Substitutions in a nanobody against a DUF427 protein

The target is a DUF427 domain-containing protein from leotiomyceta.

Target sequence: MPHVTATFNGKVIAEAEKWEYVEGNIYFPPDSVDQSVLSKSRLTTSCPWKGMASYYNINVDGKEAQDAAWYYPEPLTDKAAPIKDHVAFCR

Starting nanobody sequence: EVQLQASGGGLVQAGGSLRLSCAASRSFFIFKRMGWYRQAPGKQRELVASITSDGRTNYPDSVKGRFAISRDNAENTVYLQMNSLKPEDTAVYYCNTRTRAGGEFWGQGTQVTVSS

Here is the predicted structure of the unmutated complex.
């Protein structure tokens, strides 16, 4: 699989050799994401087959993007199981 | 939670214009697509305009050239400009969004009535 990165404010905040691709979004394994730049948001959204998405804010060097990443802690269907806890980023 | 508030409906004579507004409770950054649908009594809900995050618009032939969708990212608001209105445009108009994560949300309807 191709190497993928996510960058925010000049910093690589996720980097993976193995990842999932669902509905046009790259889902990074949780161990490939720099958790130090993420903080939990109150926002949740519901998807009929993936389940409830929880959101993060990103803060790098004082620049913040609210609700800029999401993950599914409890996938609703077996089809969604591969992306459990994987993090996707808004672009 | 994502909430959508539609407004701007009303009564207008044929040939007239209305502008509908749909205000979102969240920044448009999280939305992949916004759209307007309508439903007349006894008919199925149908798309009348959509706009993607990159600005691509889509209209069915029944409204193409008469309706224009636009967005104001600073106000988190999507507009539907409806010109050259006809009695057959009479319906409840709903705004809708799909987030990048895959969730879909609907606003309350706003009534548009076009008299002859």
């Amino acid at each position: 699989m191709p190497h993928v990165t996510a960058t925010f404010n000049g910093k690589v905040i996720a980097e993976a050799e193995k990842w999932e691709y669902v509905e046009g979004n790259i889902y990074f394994p949780p161990d490939s994401v720099d958790q130090s730049v993420l903080s939990k948001s109150r926002l949740t959204t519901s998807c009929p087959w993936k389940g409830m998405a929880s959101y993060y804010n990103i803060n790098v060097d004082g620049k913040e993007a609210q609700d800029a990443a999401w993950y599914y802690p409890e996938p609703l269907t077996d089809k969604a199981a591969p992306i459990k806890d994987h993090v996707a980023f808004c672009r | 939670e994502v909430q959508l508030q539609a407004s701007g409906g009303g009564l207008v004579q044929a040939g007239g214009s209305l502008r509908l507004s749909c205000a979102a409770s969240r920044s448009f950054f999280i939305f992949k697509r916004m759209g307007w649908y309508r439903q007349a009594p006894g008919k199925q809900r149908e798309l009348v305009a959509s706009i993607t995050s990159d600005g691509r618009t889509n209209y069915p032939d029944s409204v193409k050239g008469r309706f224009a969708i636009s967005r104001d990212n600073a106000e988190n608001t999507v507009y539907l400009q409806m010109n050259s209105l006809k009695p057959e445009d009479t319906a409840v108009y709903y705004c809708n969004t799909r987030t990048r994560a895959g969730g879909e949300f609907w606003g309350q309807g706003t009534q548009v009535t076009v008299s002859s």

All structures and outcomes here are computed predictions, not experimental measurements.

Q: In the nanobody's CDR3 loop, Ala101 rests on target Trp70 and makes backbone hydrogen bonds to target Lys50 and Tyr72, while Phe105 contacts target Thr45. After Ala101Trp/Phe105Ser, does predicted binding go down?

A: Yes, it is predicted to fall sharply, and no reliable pose emerges. Tryptophan may be too large for position 101, though this variant cannot separate the two substitutions.

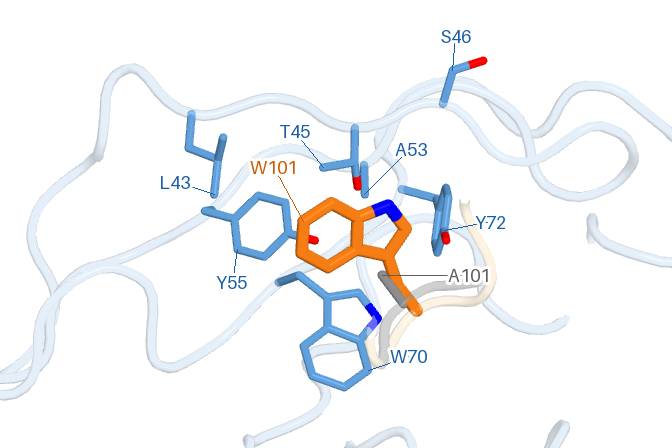
Ala101Trp overlaid on the earlier pose, with the old side chain gray, the new one orange, and target residues, including Trp70 and Tyr72, blue. Only one of the repeated predictions is pictured each time, with dashes for its possible hydrogen bonds; the description keeps to bonds found in a majority of the models.

Q: Phe29 in CDR1 lies against target Ala68 and Cys90, and Gly103 in CDR3 grazes target Ser46. Is predicted binding preserved in the Phe29Ile/Gly103Leu variant?

A: No, modelled binding is greatly reduced. The nanobody's placement is uncertain, so contacts cannot explain the loss.

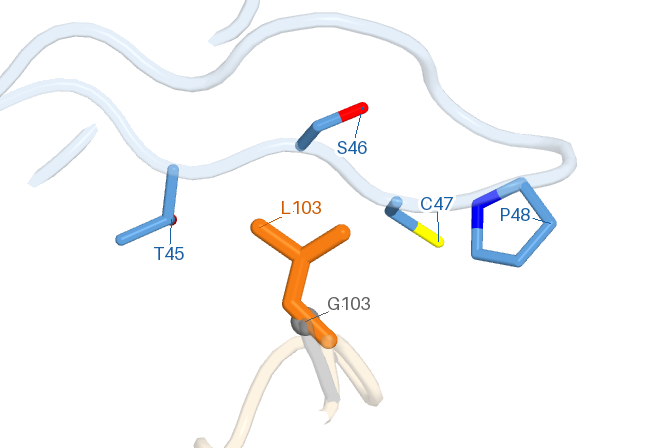
Gly103Leu overlaid on the earlier pose, near target Ser46 and Pro48.

Q: Arg100 in CDR3 makes a backbone hydrogen bond to target Asn25 and touches target Trp70 and Cys90. What does Arg100Pro do to predicted affinity?

A: It lowers predicted affinity and leaves no dependable pose. Proline restricts the backbone and lacks an amide hydrogen, which may disrupt that bond.

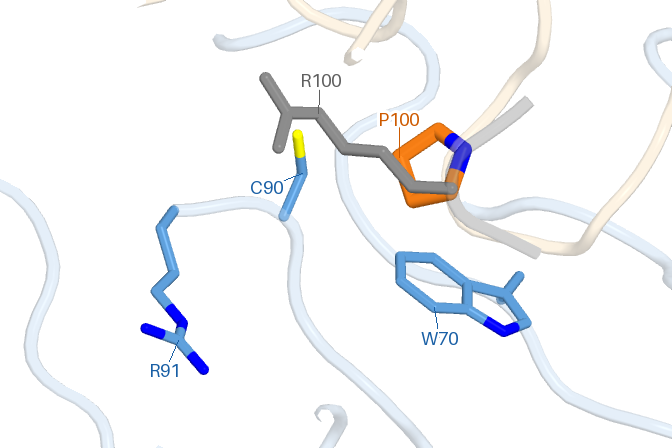
Arg100Pro with target Trp70, Cys90 and Arg91.

Q: Phe29Ser/Arg100Trp replaces the nanobody's ring beside target Ala68 and its arginine beside target Trp70. Does predicted binding go down?

A: No, it is predicted to rise greatly, and this becomes the working design. Trp100 keeps the arginine's contacts and adds target Arg91, Ser29 only brushes target Gln66 and Cys90, and nanobody Ile30 gains target Leu43. The broad indole plausibly packs better and avoids repelling the target's arginine, but either substitution could contribute.

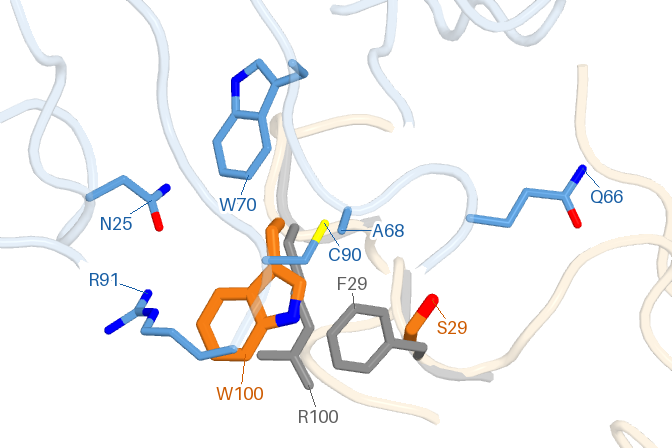
Phe29Ser/Arg100Trp with target Gln66, Trp70, Cys90 and Arg91.

Q: Ile30 in CDR1 contacts target Leu43, Asp67 and Cys90, while nanobody Trp100 covers target Trp70, Cys90 and Arg91. Is predicted binding preserved in Ile30Phe/Trp100Thr?

A: No, computed binding is much weaker, with no trustworthy pose. Threonine probably cannot replace the indole's surface, and phenylalanine may crowd position 30.

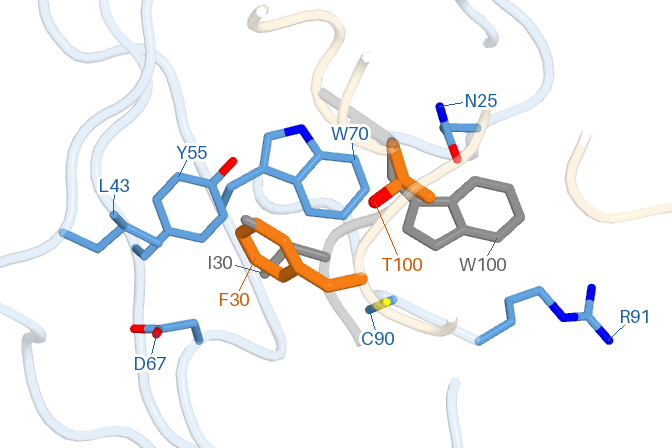
Ile30Phe/Trp100Thr with target Leu43, Asp67, Trp70 and Arg91.

Q: Arg26 in CDR1 leans on target Leu43, and Gly102 in CDR3 skims target Glu23, Cys47, Pro48 and Lys50. What does Arg26Tyr/Gly102Val do to predicted affinity?

A: It lowers predicted affinity steeply and leaves the pose unresolved. The loop may need glycine's small size or flexibility, although the tyrosine could also be responsible.

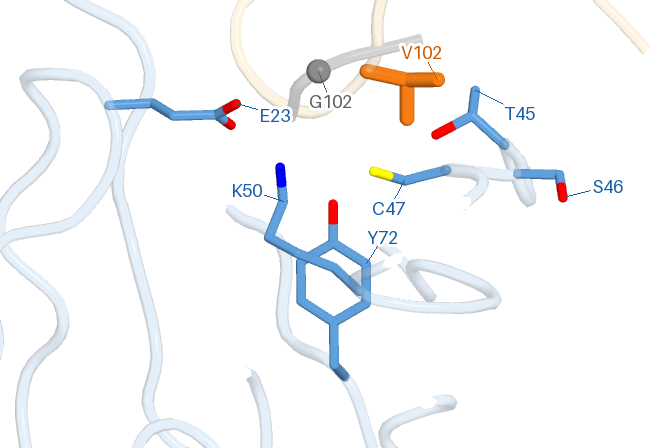
Gly102Val with target Glu23, Cys47 and Lys50.

Q: Nanobody Ser29 lightly touches target Gln66 and Cys90, and Trp100 sits against target Trp70, Cys90 and Arg91. After Ser29Met/Trp100Phe, does predicted binding go down?

A: Yes, it is predicted to drop. Met29 reaches target Ala65 and Ala68, and Phe100 retains all of tryptophan's partners. The smaller ring may cover them less well, or methionine may cost more than its contacts return.

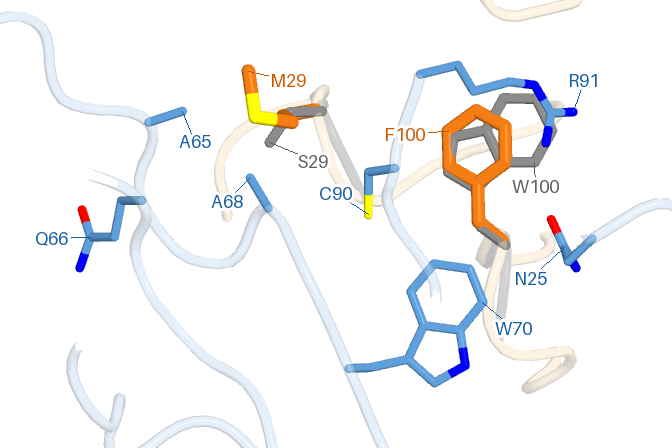
Ser29Met/Trp100Phe with target Ala65, Ala68, Trp70 and Arg91.

Q: Nanobody Ala101 adjoins target Trp70, and Phe105 meets target Thr45. Is predicted binding preserved in Ala101Asp/Phe105His?

A: No, modelled binding is reduced. Yet both positions keep their contacts, Asp101 adds hydrogen bonds to target Thr45 and Tyr72, and nanobody Arg26 gains a salt bridge to target Asp67. Stripping water from the charged aspartate may outweigh these bonds, though histidine's share is unknown.

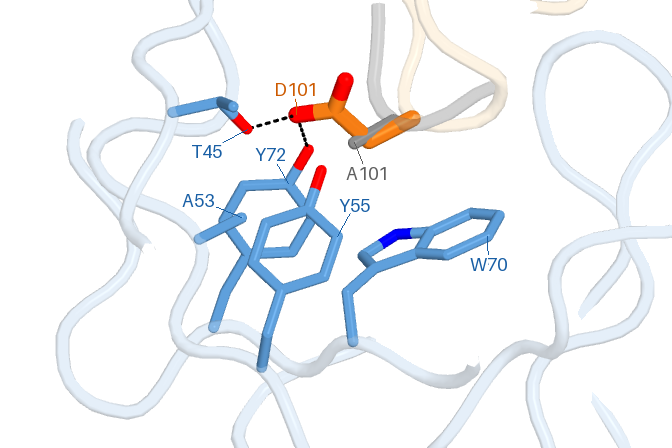
Ala101Asp with target Thr45, Trp70 and Tyr72.

Q: Nanobody Gly102 makes only glancing contacts, including target Glu23 and Lys50. What does Gly102His do to predicted affinity?

A: It lowers predicted affinity, even though His102 now presses against target Glu23. This lone substitution suggests that glycine's compactness or backbone freedom matters more than the added contact.

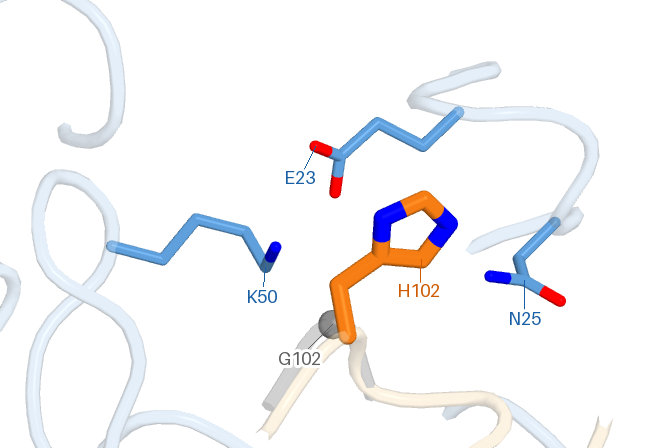
Gly102His with target Glu23, Asn25 and Lys50.

Q: Thr99 in CDR3 grazes target Thr45 and Tyr55, while Trp100 rests on target Trp70, Cys90 and Arg91. After Thr99Arg/Trp100Tyr, does predicted binding go down?

A: Yes, the predicted drop is large. Arg99 contacts target Thr45, Tyr100 keeps tryptophan's partners, and Ser29 hydrogen-bonds to the backbone of target Gln66. However, nanobody Ile30 loses target Cys90 and Phe105 loses target Thr45, suggesting that the pair shifts the loops unfavorably.

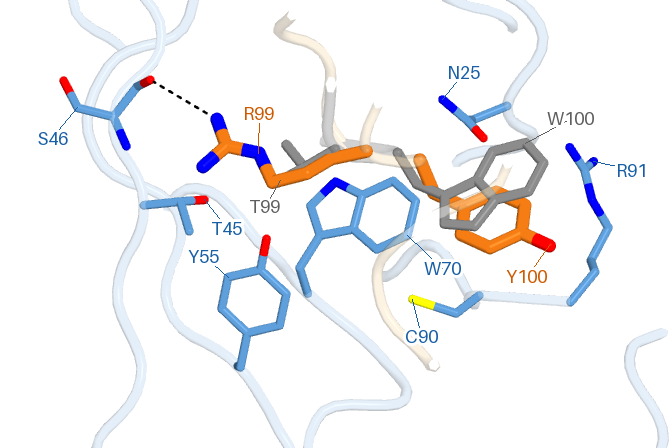
Thr99Arg/Trp100Tyr with target Thr45, Trp70 and Arg91.

Q: Nanobody Trp100 and Ala101 both touch target Trp70 and together make backbone hydrogen bonds to target Asn25, Lys50 and Tyr72. Is predicted binding preserved in Trp100Glu/Ala101Ile?

A: No, computed binding is far weaker, without a credible pose. Glutamate gives up aromatic packing, and branched isoleucine may not fit where alanine does.

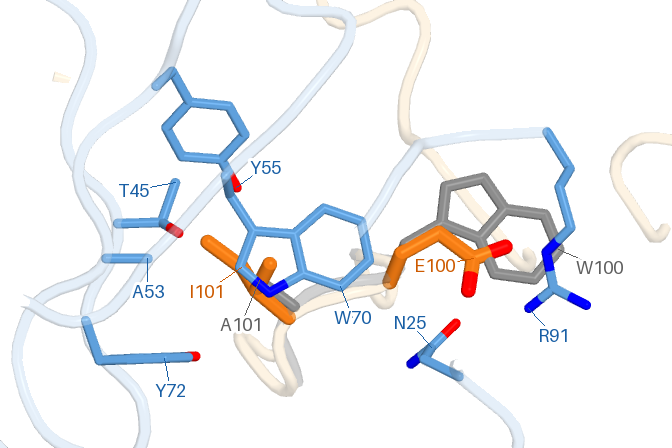
Trp100Glu/Ala101Ile overlaid on the earlier pose, near target Trp70, Tyr72 and Arg91.

Q: Nanobody Arg26 contacts target Leu43, and Gly102 just reaches target Glu23 and Lys50. What does Arg26Leu/Gly102Phe do to predicted affinity?

A: It lowers predicted affinity greatly, and the complex cannot be modelled with confidence. Leucine's effect is not isolated, but the result fits a preference for glycine at 102.

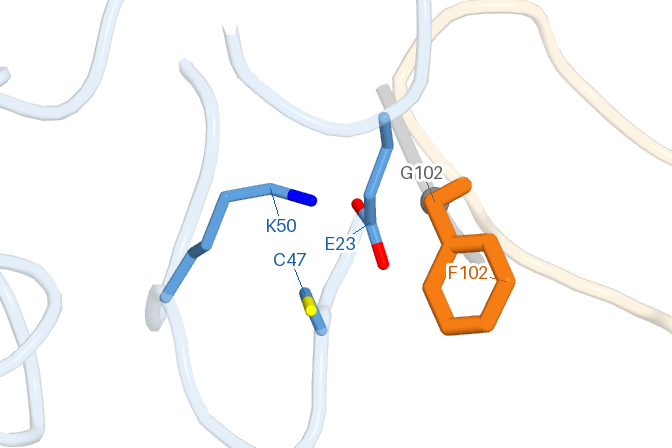
Gly102Phe with target Glu23, Cys47 and Lys50.

Q: Nanobody Ala101 nestles against target Trp70, while Gly102 brushes target Glu23 and Lys50. After Ala101Phe/Gly102Met, does predicted binding go down?

A: Yes, it is predicted to fall steeply, with no settled pose. Two bulky side chains probably keep this stretch from approaching closely enough to form its backbone hydrogen bonds.

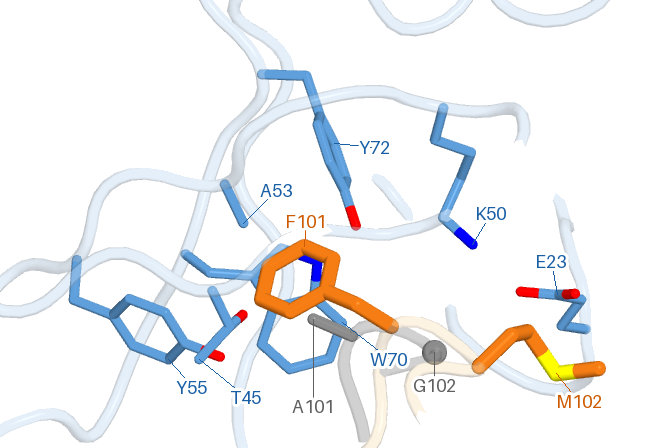
Ala101Phe/Gly102Met overlaid on the earlier pose, near target Lys50, Trp70 and Tyr72.

Q: Nanobody Phe105 lies against target Thr45. Is predicted binding preserved with Phe105Ser alone?

A: Predicted binding is preserved and improved, and this becomes the working design. Ser105 has no stable target contact, nanobody Arg26 gains a salt bridge to target Asp67, and Ile30 loses target Leu43. Removing the ring may let the loops settle better, though the contacts do not clearly explain the gain. In hindsight, tryptophan is the likely problem in Ala101Trp/Phe105Ser.

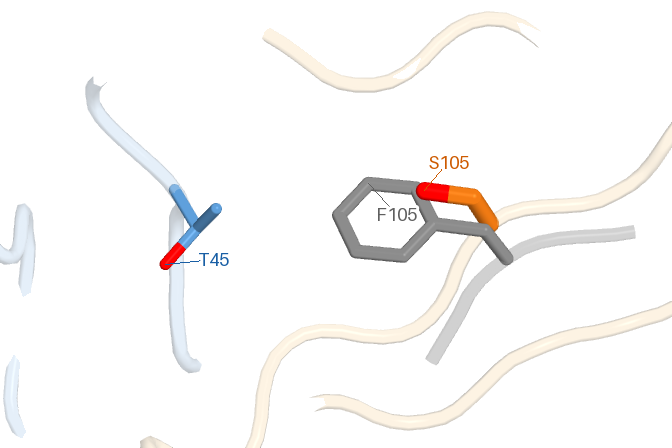
Phe105Ser with target Thr45.

Q: Nanobody Arg26 now touches target Leu43 and pairs with target Asp67, while Thr99 skims target Thr45 and Tyr55. What does Arg26Val/Thr99Pro do to predicted affinity?

A: It raises predicted affinity, and both substitutions enter the working design. Val26 keeps target Leu43 without the salt bridge, and Pro99 sits more firmly against target Thr45. Proline may brace CDR3, and valine suits a hydrophobic partner, but neither can take sole credit.

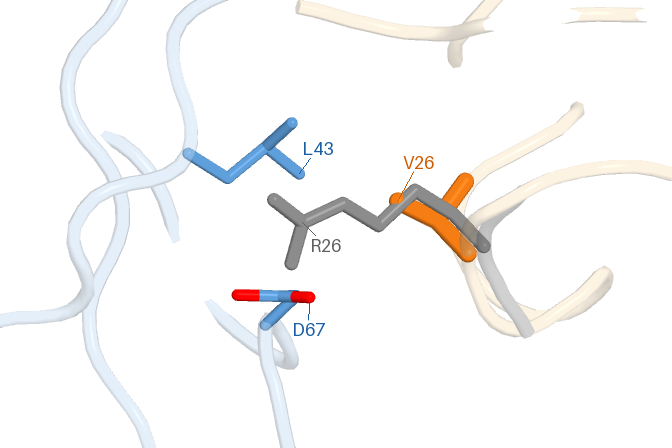
Arg26Val with target Leu43 and Asp67.

Q: Lys32 in CDR1 makes marginal contact with target Glu23. After Lys32Leu, does predicted binding go down?

A: No, it is predicted to stay about level, and the working design keeps lysine. Leu32 makes no lasting target contact, so the opposite charges probably contribute little.

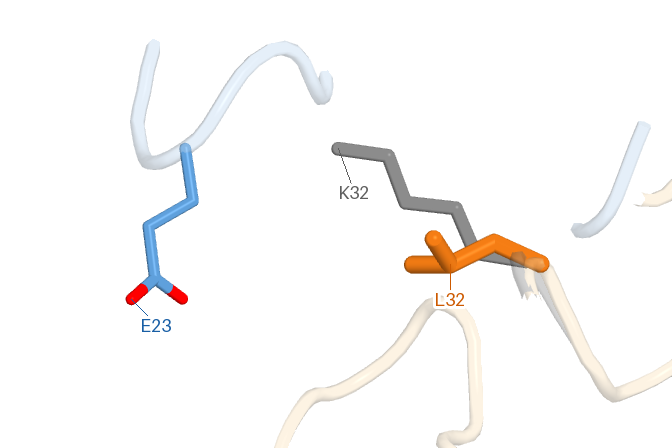
Lys32Leu with target Glu23.

Q: Nanobody Ala101 touches target Trp70, and Glu104 in CDR3 grazes target Ser46. Is predicted binding preserved in Ala101Gly/Glu104Met?

A: No, modelled binding is reduced. Gly101 keeps the backbone hydrogen bonds but loses target Trp70, while Met104 still only brushes target Ser46. The missing methyl group is the likelier cause, though it is not tested alone.

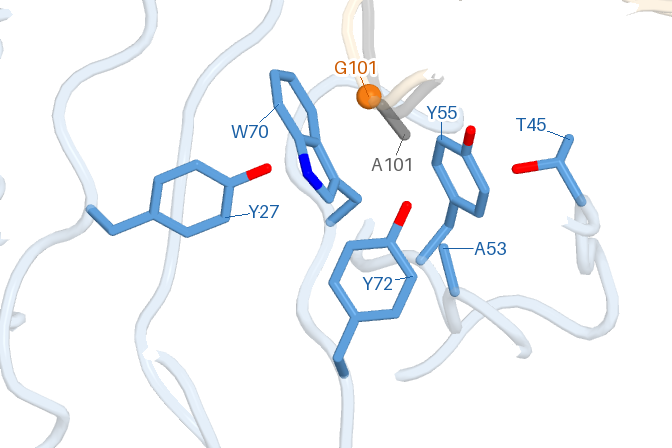
Ala101Gly with target Tyr55, Trp70 and Tyr72.

The best design overall carries Arg26Val/Phe29Ser/Thr99Pro/Arg100Trp/Phe105Ser. It is predicted to bind far better than the starting nanobody, with a confidently modelled interface.

Final sequence: EVQLQASGGGLVQAGGSLRLSCAASVSFSIFKRMGWYRQAPGKQRELVASITSDGRTNYPDSVKGRFAISRDNAENTVYLQMNSLKPEDTAVYYCNTRPWAGGESWGQGTQVTVSS

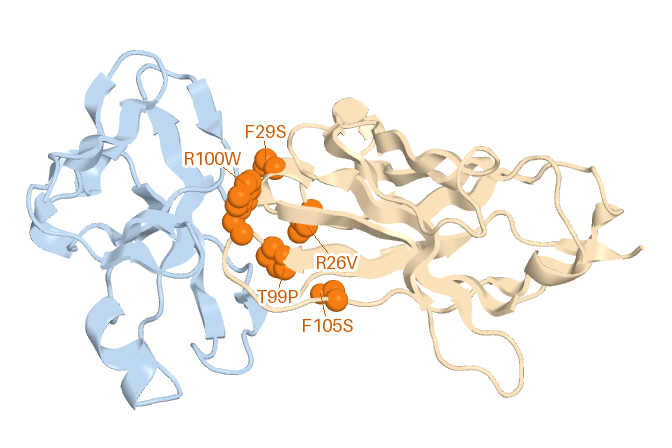
The whole final complex, with the target pale blue, the nanobody pale orange, and side chains that differ from the start as orange spheres.

The predictions favor a binder centered on CDR3 positions 100 and 101, with backbone hydrogen bonds to target Asn25, Lys50 and Tyr72. Tryptophan at 100 offers a broad aromatic face to target Trp70, Cys90 and Arg91. Alanine at 101 supplies a small nonpolar contact with target Trp70, and glycine is preferred at 102.

Around this core, the favored design uses compact hydrophobic side chains: Val26 on target Leu43, Ile30 on target Asp67 and Cys90, and Pro99 on target Thr45. Serine suffices at nanobody position 29 and outperforms phenylalanine at 105. Although much of the evidence comes from paired substitutions, the predictions argue against proline or smaller replacements for tryptophan at 100, bulk, charge or glycine at 101, and added side chains at 102, even when new contacts appear.